Designing a minibinder against a DUF3168 domain-containing protein

A methionine, its flexible, greasy side chain carried on a helix, is the most distinctive residue of this site on the target, a DUF3168 domain-containing protein from Actinomycetes. Every structure and outcome here is computed, and none rests on a binding measurement.

Target sequence: MRPPDIKQQLLAHLADILAVPAYSTRPDGPDAPVRFVRVTATGGDGRHSRVAYTVQLTIDSYAESTGRAARLAMDVDEAMHALPATPLPVTTPVTGTAPAESPDPDTTQARYTATYQLPTIIQ

Starting binder, 66 residues: SEAIRRFIRLLRRSIRQHRATARRRQARVAARGGRSDEDEDFVISFSLANIPRLTRRVRAAQRALQ

The two are predicted to dock like this:
């Protein structure tokens, strides 16, 4: 059995702290929520040393308007930079691109996107 | 290192996205005779503020390569 990866732990964490659904795949269909976050691994998850490696994740923040998506993305950004103070195995420094407007051509919702570099530790 | 160089490219892409958003939204406001709503004002201000912050992050990452 594989240990849980940081992406799965982050999905649960963000859903809890932000009180919005968090997914690894964008939901589709009539019951899909308008407001949610999506977490995608966009860089290597490989070990860089015996004790540490860096995970790169992209987080998409969806909402019903551009301003609401930007505000959700700011809340995500705050949560991401606070990760080293949580029980998750993420250390400082967390670095990221500032959330930027990035419309999704497959949906009418507004979207903001940021990418984060997370230093992680092997437990 | 290659990881730092790749992150610099992502930072620069984010700067371009913020410039494009600010320009597009400002042009939309100008086409409406200067009228904007609170949502559009926030988006413009947010993007303009992030350009110098991201530029500073690029410079810091470049120093880490040296």
């Amino acid at each position: 059995m594989r240990p849980p990866d940081i992406k799965q732990q982050l999905l649960a964490h963000l859903a809890d702290i932000l009180a919005v659904p968090a997914y690894s795949t964008r939901p589709d269909g009539p019951d899909a929520p308008v407001r949610f976050v999506r977490v995608t691994a966009t860089g290597g998850d490989g070990r860089h040393s015996r004790v540490a490696y860096t995970v790169q994740l992209t987080i998409d923040s969806y909402a019903e308007s551009t301003g609401r998506a930007a505000r959700l993305a700011m809340d995500v950004d705050e949560a991401m930079h606070a990760l080293p103070a949580t029980p998750l195995p993420v250390t400082t420094p967390v670095t990221g691109t500032a959330p930027a407007e990035s419309p999704d051509p497959d949906t009418t919702q507004a979207r903001y996107t940021a990418t984060y570099q997370l230093p992680t530790i092997i437990q | 290192s290659e990881a730092i160089r790749r992150f610099i490219r992502l930072l620069r892409r984010s700067i371009r996205q913020h410039r494009a958003t600010a320009r597009r939204r400002q042009a939309r406001v100008a086409a409406r005779g200067g009228r904007s709503d609170e949502d559009e004002d926030f988006v413009i201000s947010f993007s303009l503020a992030n350009i110098p912050r991201l530029t500073r992050r690029v410079r810091a990452a470049q120093r880490a390569l040296q």

That methionine is target M74, and the site also takes in a loop from T95 to E101. All mutations are in the binder. Each trial modifies the incumbent, the best design so far, and is compared with it. The starting design has no reliably modelled placement on the target.

Trial 1. Would F46R bind better or worse than the incumbent? Result: Worse, by prediction. A charged side chain replaces an aromatic ring in the binder's second helix, but neither design docks convincingly, so contacts cannot explain the loss.

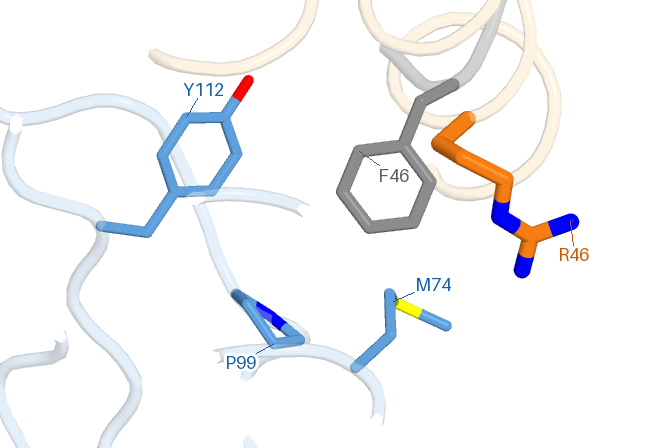
F46R with target M74, P99 and Y112; close-ups show the old side chain in gray, the new in orange and target residues in blue. In every panel, a dashed line is a polar contact in that particular model; the description keeps to bonds found in a majority of the models.

Trial 2. Should R25D be avoided? Result: Yes, predicted binding drops. The charge reverses at this position in the binder's first helix, with no dependable pose before or after.

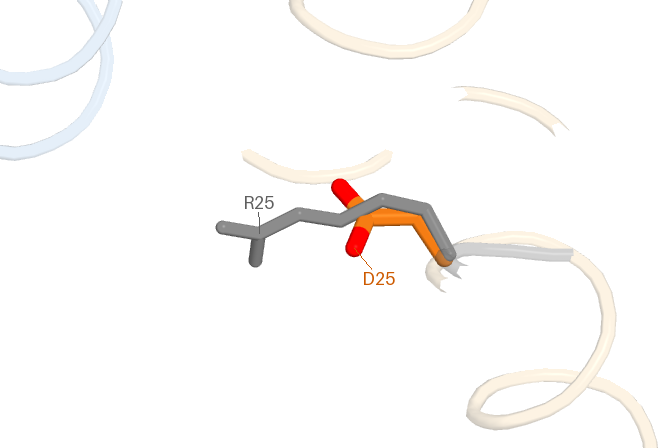
R25D, with the old binder laid onto the new pose and no target residue near enough to draw.

Trial 3. Is R25Y bad news for binding? Result: No, it is predicted to be neither good nor bad. An uncharged ring is tolerated where aspartate is not, though the binder's placement remains uncertain.

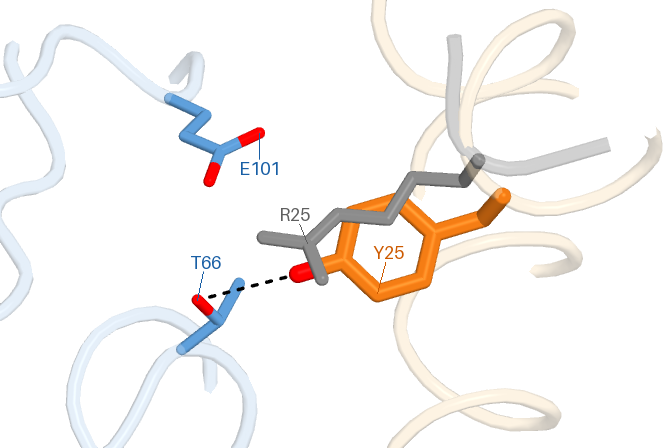
R25Y with target T66 and E101.

Trial 4. How would F7M+F42N compare with the incumbent? Result: Predicted binding is worse. Each helix loses a phenylalanine, and without a settled pose neither loss can be traced to a contact.

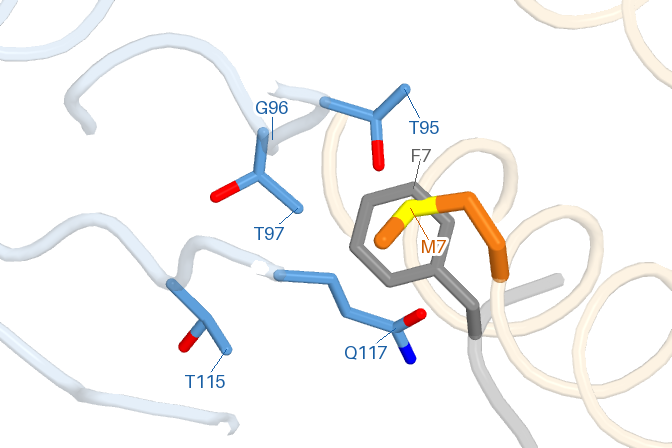
F7M with target T95, G96, T97, T115 and Q117.

Trial 5. Should F7Y+H18F+R24K+F46W be avoided? Result: Yes, modelled binding falls. Three aromatic substitutions and a swap of basic residues leave the binder without a clear placement, and their effects cannot be separated.

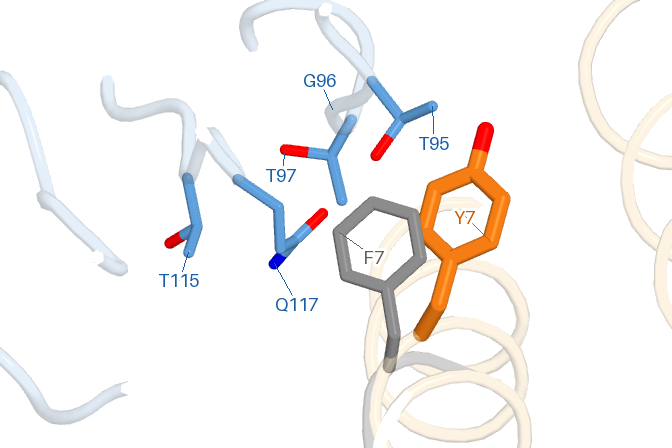
F7Y with target T95, G96, T97, T115 and Q117.

Trial 6. Does F7Y+N50Y spell trouble? Result: Yes, the prediction is worse. Each helix gains a tyrosine, but there is still no trustworthy interface to explain why.

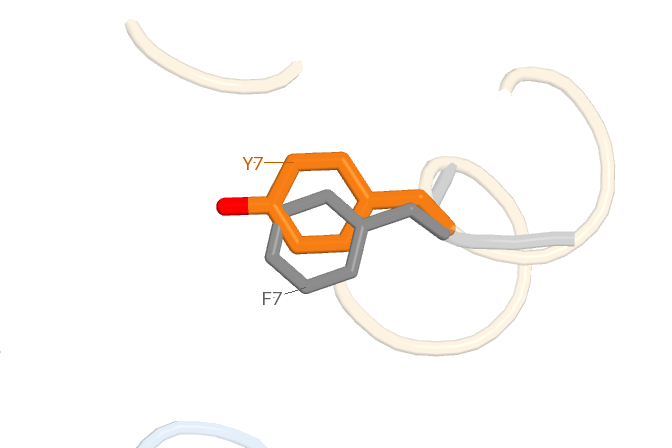
F7Y, with the old binder overlaid on the new pose and no target residue in drawing range.

Trial 7. Would F7M+Q17N+R24I+V43A bind better or worse? Result: Worse, as computed. Three mutations fall in the first helix and one in the second, and docking stays too uncertain to blame any one.

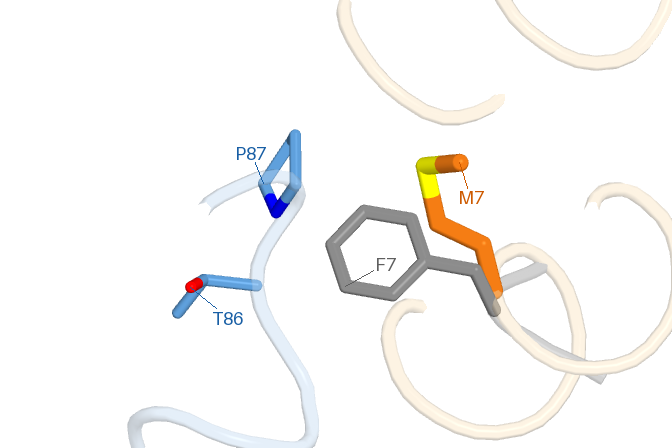
F7M, with the old binder laid onto the new pose, beside target T86 and P87.

Trial 8. Should H18N be avoided? Result: No, it boosts predicted binding greatly and becomes the incumbent. The binder now takes a definite pose, with N18 in its first helix just grazing target A98, P99 and A100. Such light contact hardly explains the gain; the smaller side chain may let the helix settle against the loop.

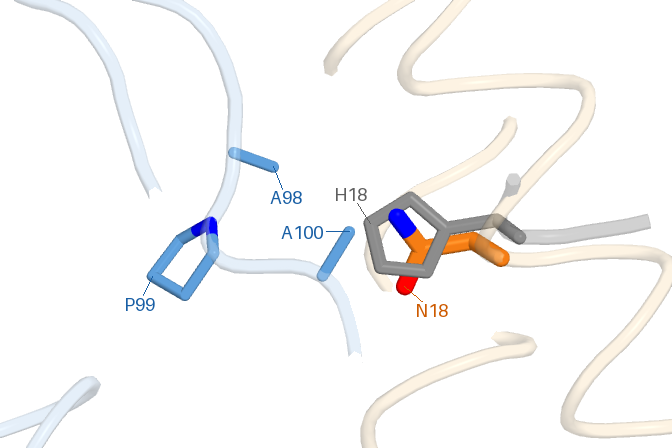
H18N with target A98, P99 and A100.

Trial 9. Is F7Y+S14N+Q26L+S45A bad news? Result: No, predicted binding improves, and all four are carried forward. Binder F7 rests on target T95, G96 and Q117; Y7 keeps T95 and G96 and hydrogen-bonds to the G96 backbone. N14 retains serine's contact with target T97 and bond to the A98 backbone, adding packing on A98. Positions 26 and 45 make no lasting contact either way. Elsewhere, binder E38 gains a salt bridge to target R71, and binder D39 bonds to the G67 and R68 backbone. The credit belongs to the set; F7Y also appears in two earlier losing sets.

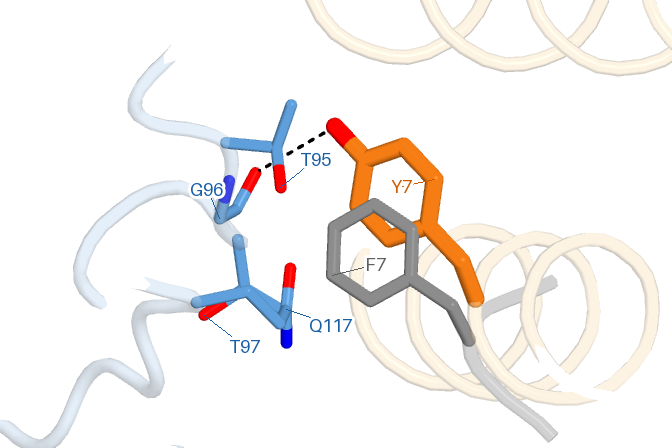
F7Y with target T95, G96, T97 and Q117.

Trial 10. Would F42I+F46Y+S47E+R57I bind better or worse? Result: Far worse in the model, which no longer places the binder reliably. In the incumbent's second helix, F42 lies on target A70, R71 and M74, and F46 on A70, M74, P99 and Y112. Binder S47 brushes target Y112, and R57 bonds to the G96 backbone. Disturbing the phenylalanines on this largely nonpolar patch is a plausible cause, though not isolated.

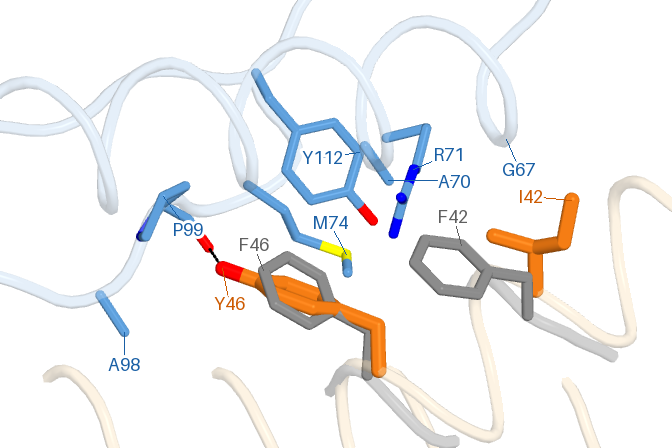
F46Y and F42I with target G67, A70, R71, M74, A98, P99 and Y112.

Trial 11. Should D39Q+N50L be avoided? Result: Yes, predicted binding drops sharply and the pose dissolves. Binder D39 sits against target G67, hydrogen-bonding to S65 and the G67 and R68 backbone, an arrangement well suited to a short acid at the start of a helix. Binder N50 packs on target A98 and bonds to the P99 backbone, which leucine's side chain cannot do. Either loss could be responsible.

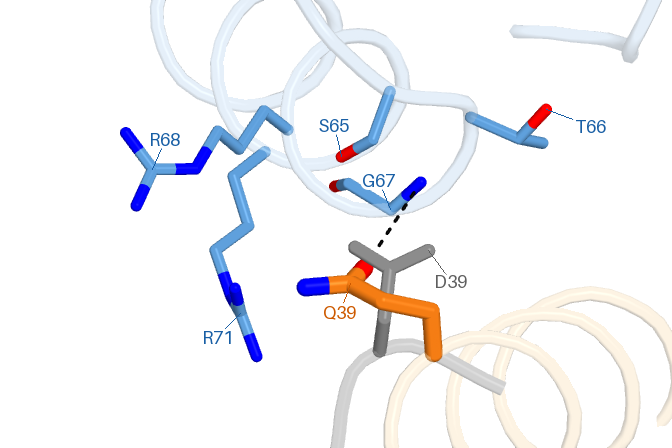
D39Q with target S65, T66, G67, R68 and R71.

Trial 12. Is N14S+V43L bad news? Result: Yes, very bad for predicted binding, and docking becomes uncertain. Binder N14 holds target T97 and A98, while V43 rests on T66. Serine at 14 is compatible with the pose in trial 8, so suspicion leans toward crowding by the larger leucine.

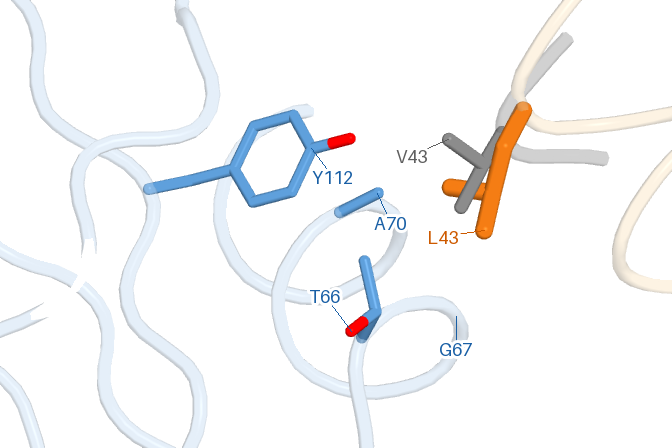
V43L with target T66, G67, A70 and Y112.

Trial 13. Would R32A bind better or worse? Result: Neither; the prediction is about the same, and the incumbent stays. Neither arginine nor alanine at this first-helix position keeps in touch with the target.

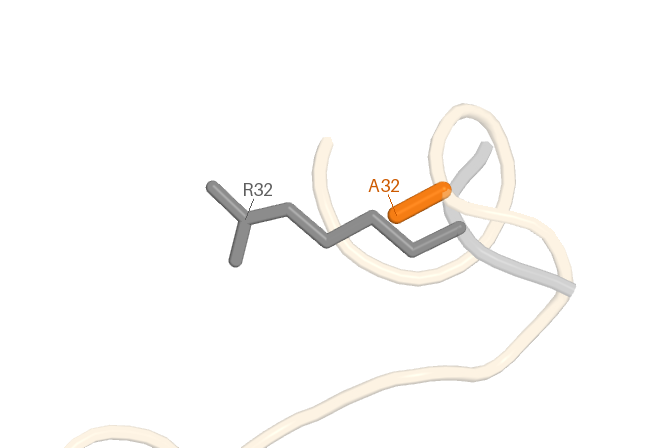
R32A, with no target residue close enough to draw.

Trial 14. Should Y7R be avoided? Result: Yes, computed binding drops. Binder R7 still touches target T95 but loses tyrosine's packing and backbone bond at G96. A flat ring probably suits the exposed backbone of a glycine better than a flexible, charged chain does.

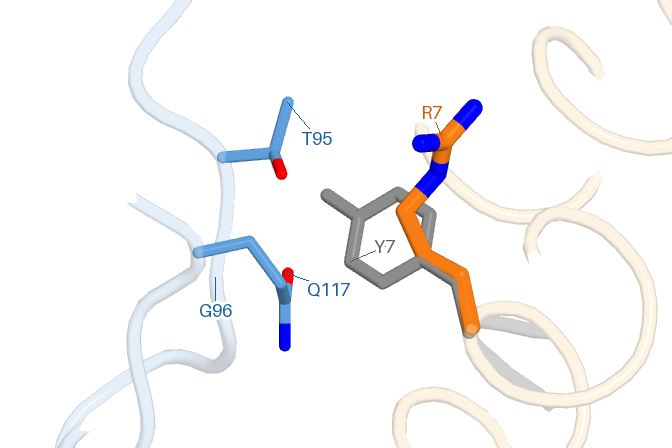
Y7R with target T95, G96 and Q117.

Trial 15. Does R25M+F42Q spell trouble? Result: Yes, predicted binding is far worse, with no credible pose. Binder R25 packs against and hydrogen-bonds to target T66 and forms a salt bridge with E101. Methionine removes that charge, while glutamine replaces the F42 ring over target A70, R71 and M74. Both may contribute.

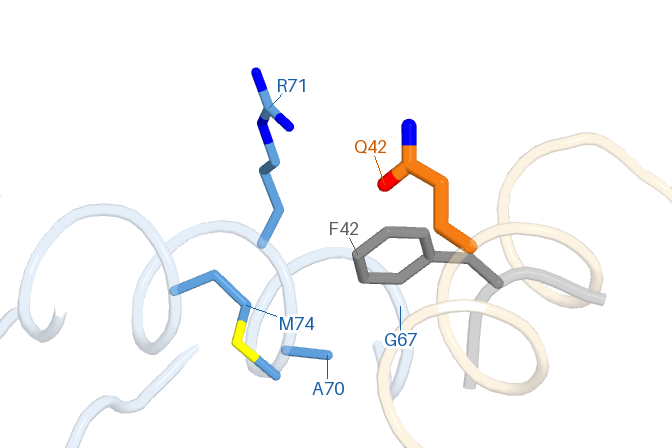
F42Q with target G67, A70, R71 and M74.

Trial 16. How would N14D+R25M+F42Y+L54F compare with the incumbent? Result: Far worse, by prediction, and the placement is lost. Binder N14 and L54 both lie on target T97 and A98, and these positions receive a charge and a bulky ring. The arginine that pairs with target E101 also goes, and the ring over M74 gains a hydroxyl. No single cause can be picked out.

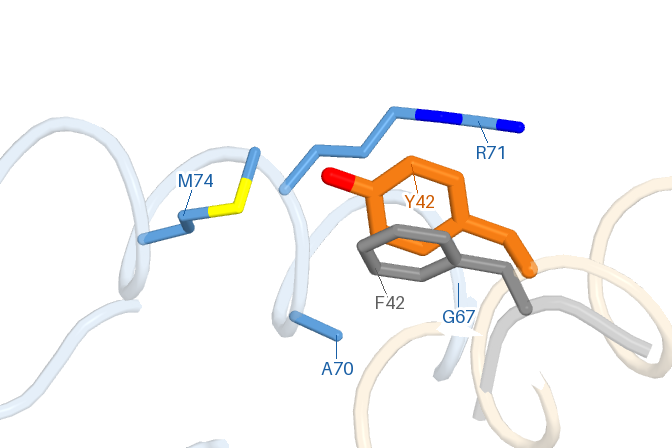
F42Y with target G67, A70, R71 and M74.

Trial 17. Should F42L be avoided? Result: Yes, predicted binding falls steeply. Binder L42 touches target G67 and R71 but loses phenylalanine's hold on A70 and M74. The interface shifts: binder R25 leaves target T66, and D39 stops packing on G67. New contacts from binder L10, F46 and R57 to target T97, R71 and D77, respectively, do not compensate. This lone mutation suggests that position 42 needs phenylalanine's broad, nonpolar ring, in keeping with every other substitution tried there.

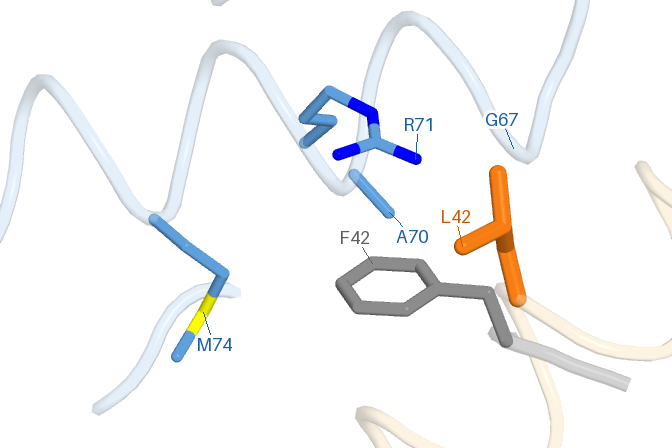
F42L with target G67, A70, R71 and M74.

Trial 18. Is D41N+L54V bad news? Result: No, predicted binding improves greatly, and this becomes the incumbent. Position 41 has no steady target contact before or after. Binder V54 keeps leucine's packing on target A98 but gives up T97, and binder T21 gains a hydrogen bond to target E101. A smaller residue may seat the helices better, or removing a charge may help; the contacts do not settle it.

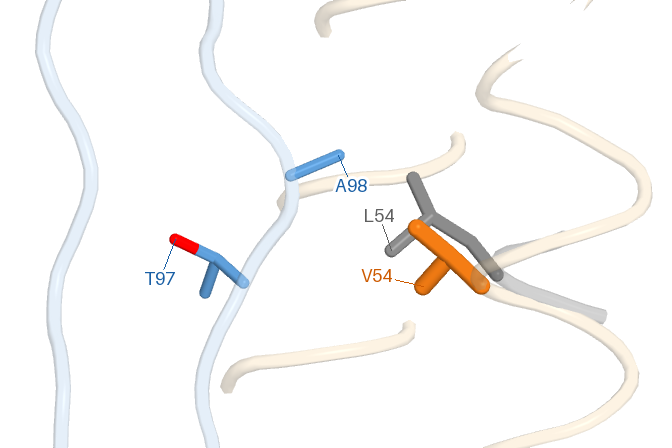
L54V with target T97 and A98.

Trial 19. Would L10F bind better or worse? Result: Worse, as modelled. Binder L10 lightly touches target T97, T115 and Q117, while F10 only skims Q56 and T97. The added bulk appears to buy no firm packing on this polar surface.

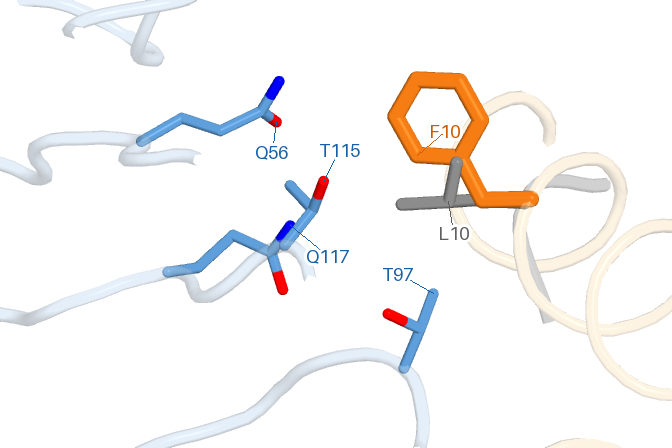
L10F with target Q56, T97, T115 and Q117.

The best design comes from trial 18 and carries F7Y+S14N+H18N+Q26L+D41N+S45A+L54V. It has a confidently modelled interface and is predicted to bind far better than the start.

Final binder: SEAIRRYIRLLRRNIRQNRATARRRLARVAARGGRSDEDENFVIAFSLANIPRVTRRVRAAQRALQ

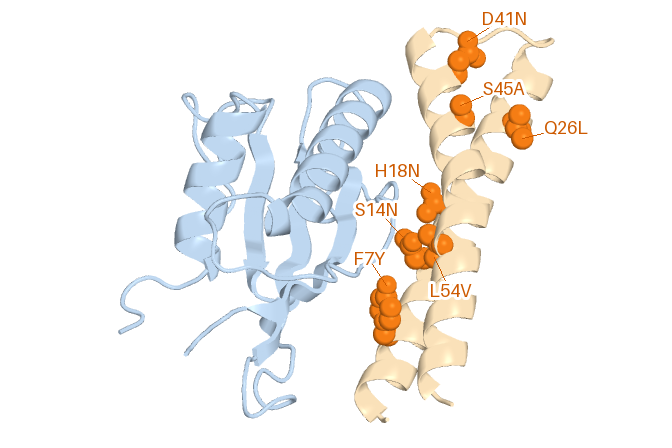
The final complex, with the target pale blue, the binder pale orange and side chains that differ from the start as orange spheres.

The predictions favor a binder that covers the patch around target M74 with phenylalanines at 42 and 46, with the clearest evidence for F42. Beside them, binder D39 supplies a short acid for target S65, G67 and R68, and V43 a compact side chain for T66.

Along the target's loop, they favor side chains that hydrogen-bond to backbone: binder Y7 to G96, N14 to A98, N50 to P99, and R57 to G96 and T97. Binder L11, V54 and Q17 pack on target T97, A98 and A100, respectively. Target E101 pairs with the positive charges of binder R24 and R25 and hydrogen-bonds to T21. Many of these preferences rest on modelled contacts or combined mutations alone.

The predictions also favor asparagine over histidine at binder position 18. They argue against replacing F42, even with leucine, and against arginine at 7 or 46, aspartate at 25 and phenylalanine at 10.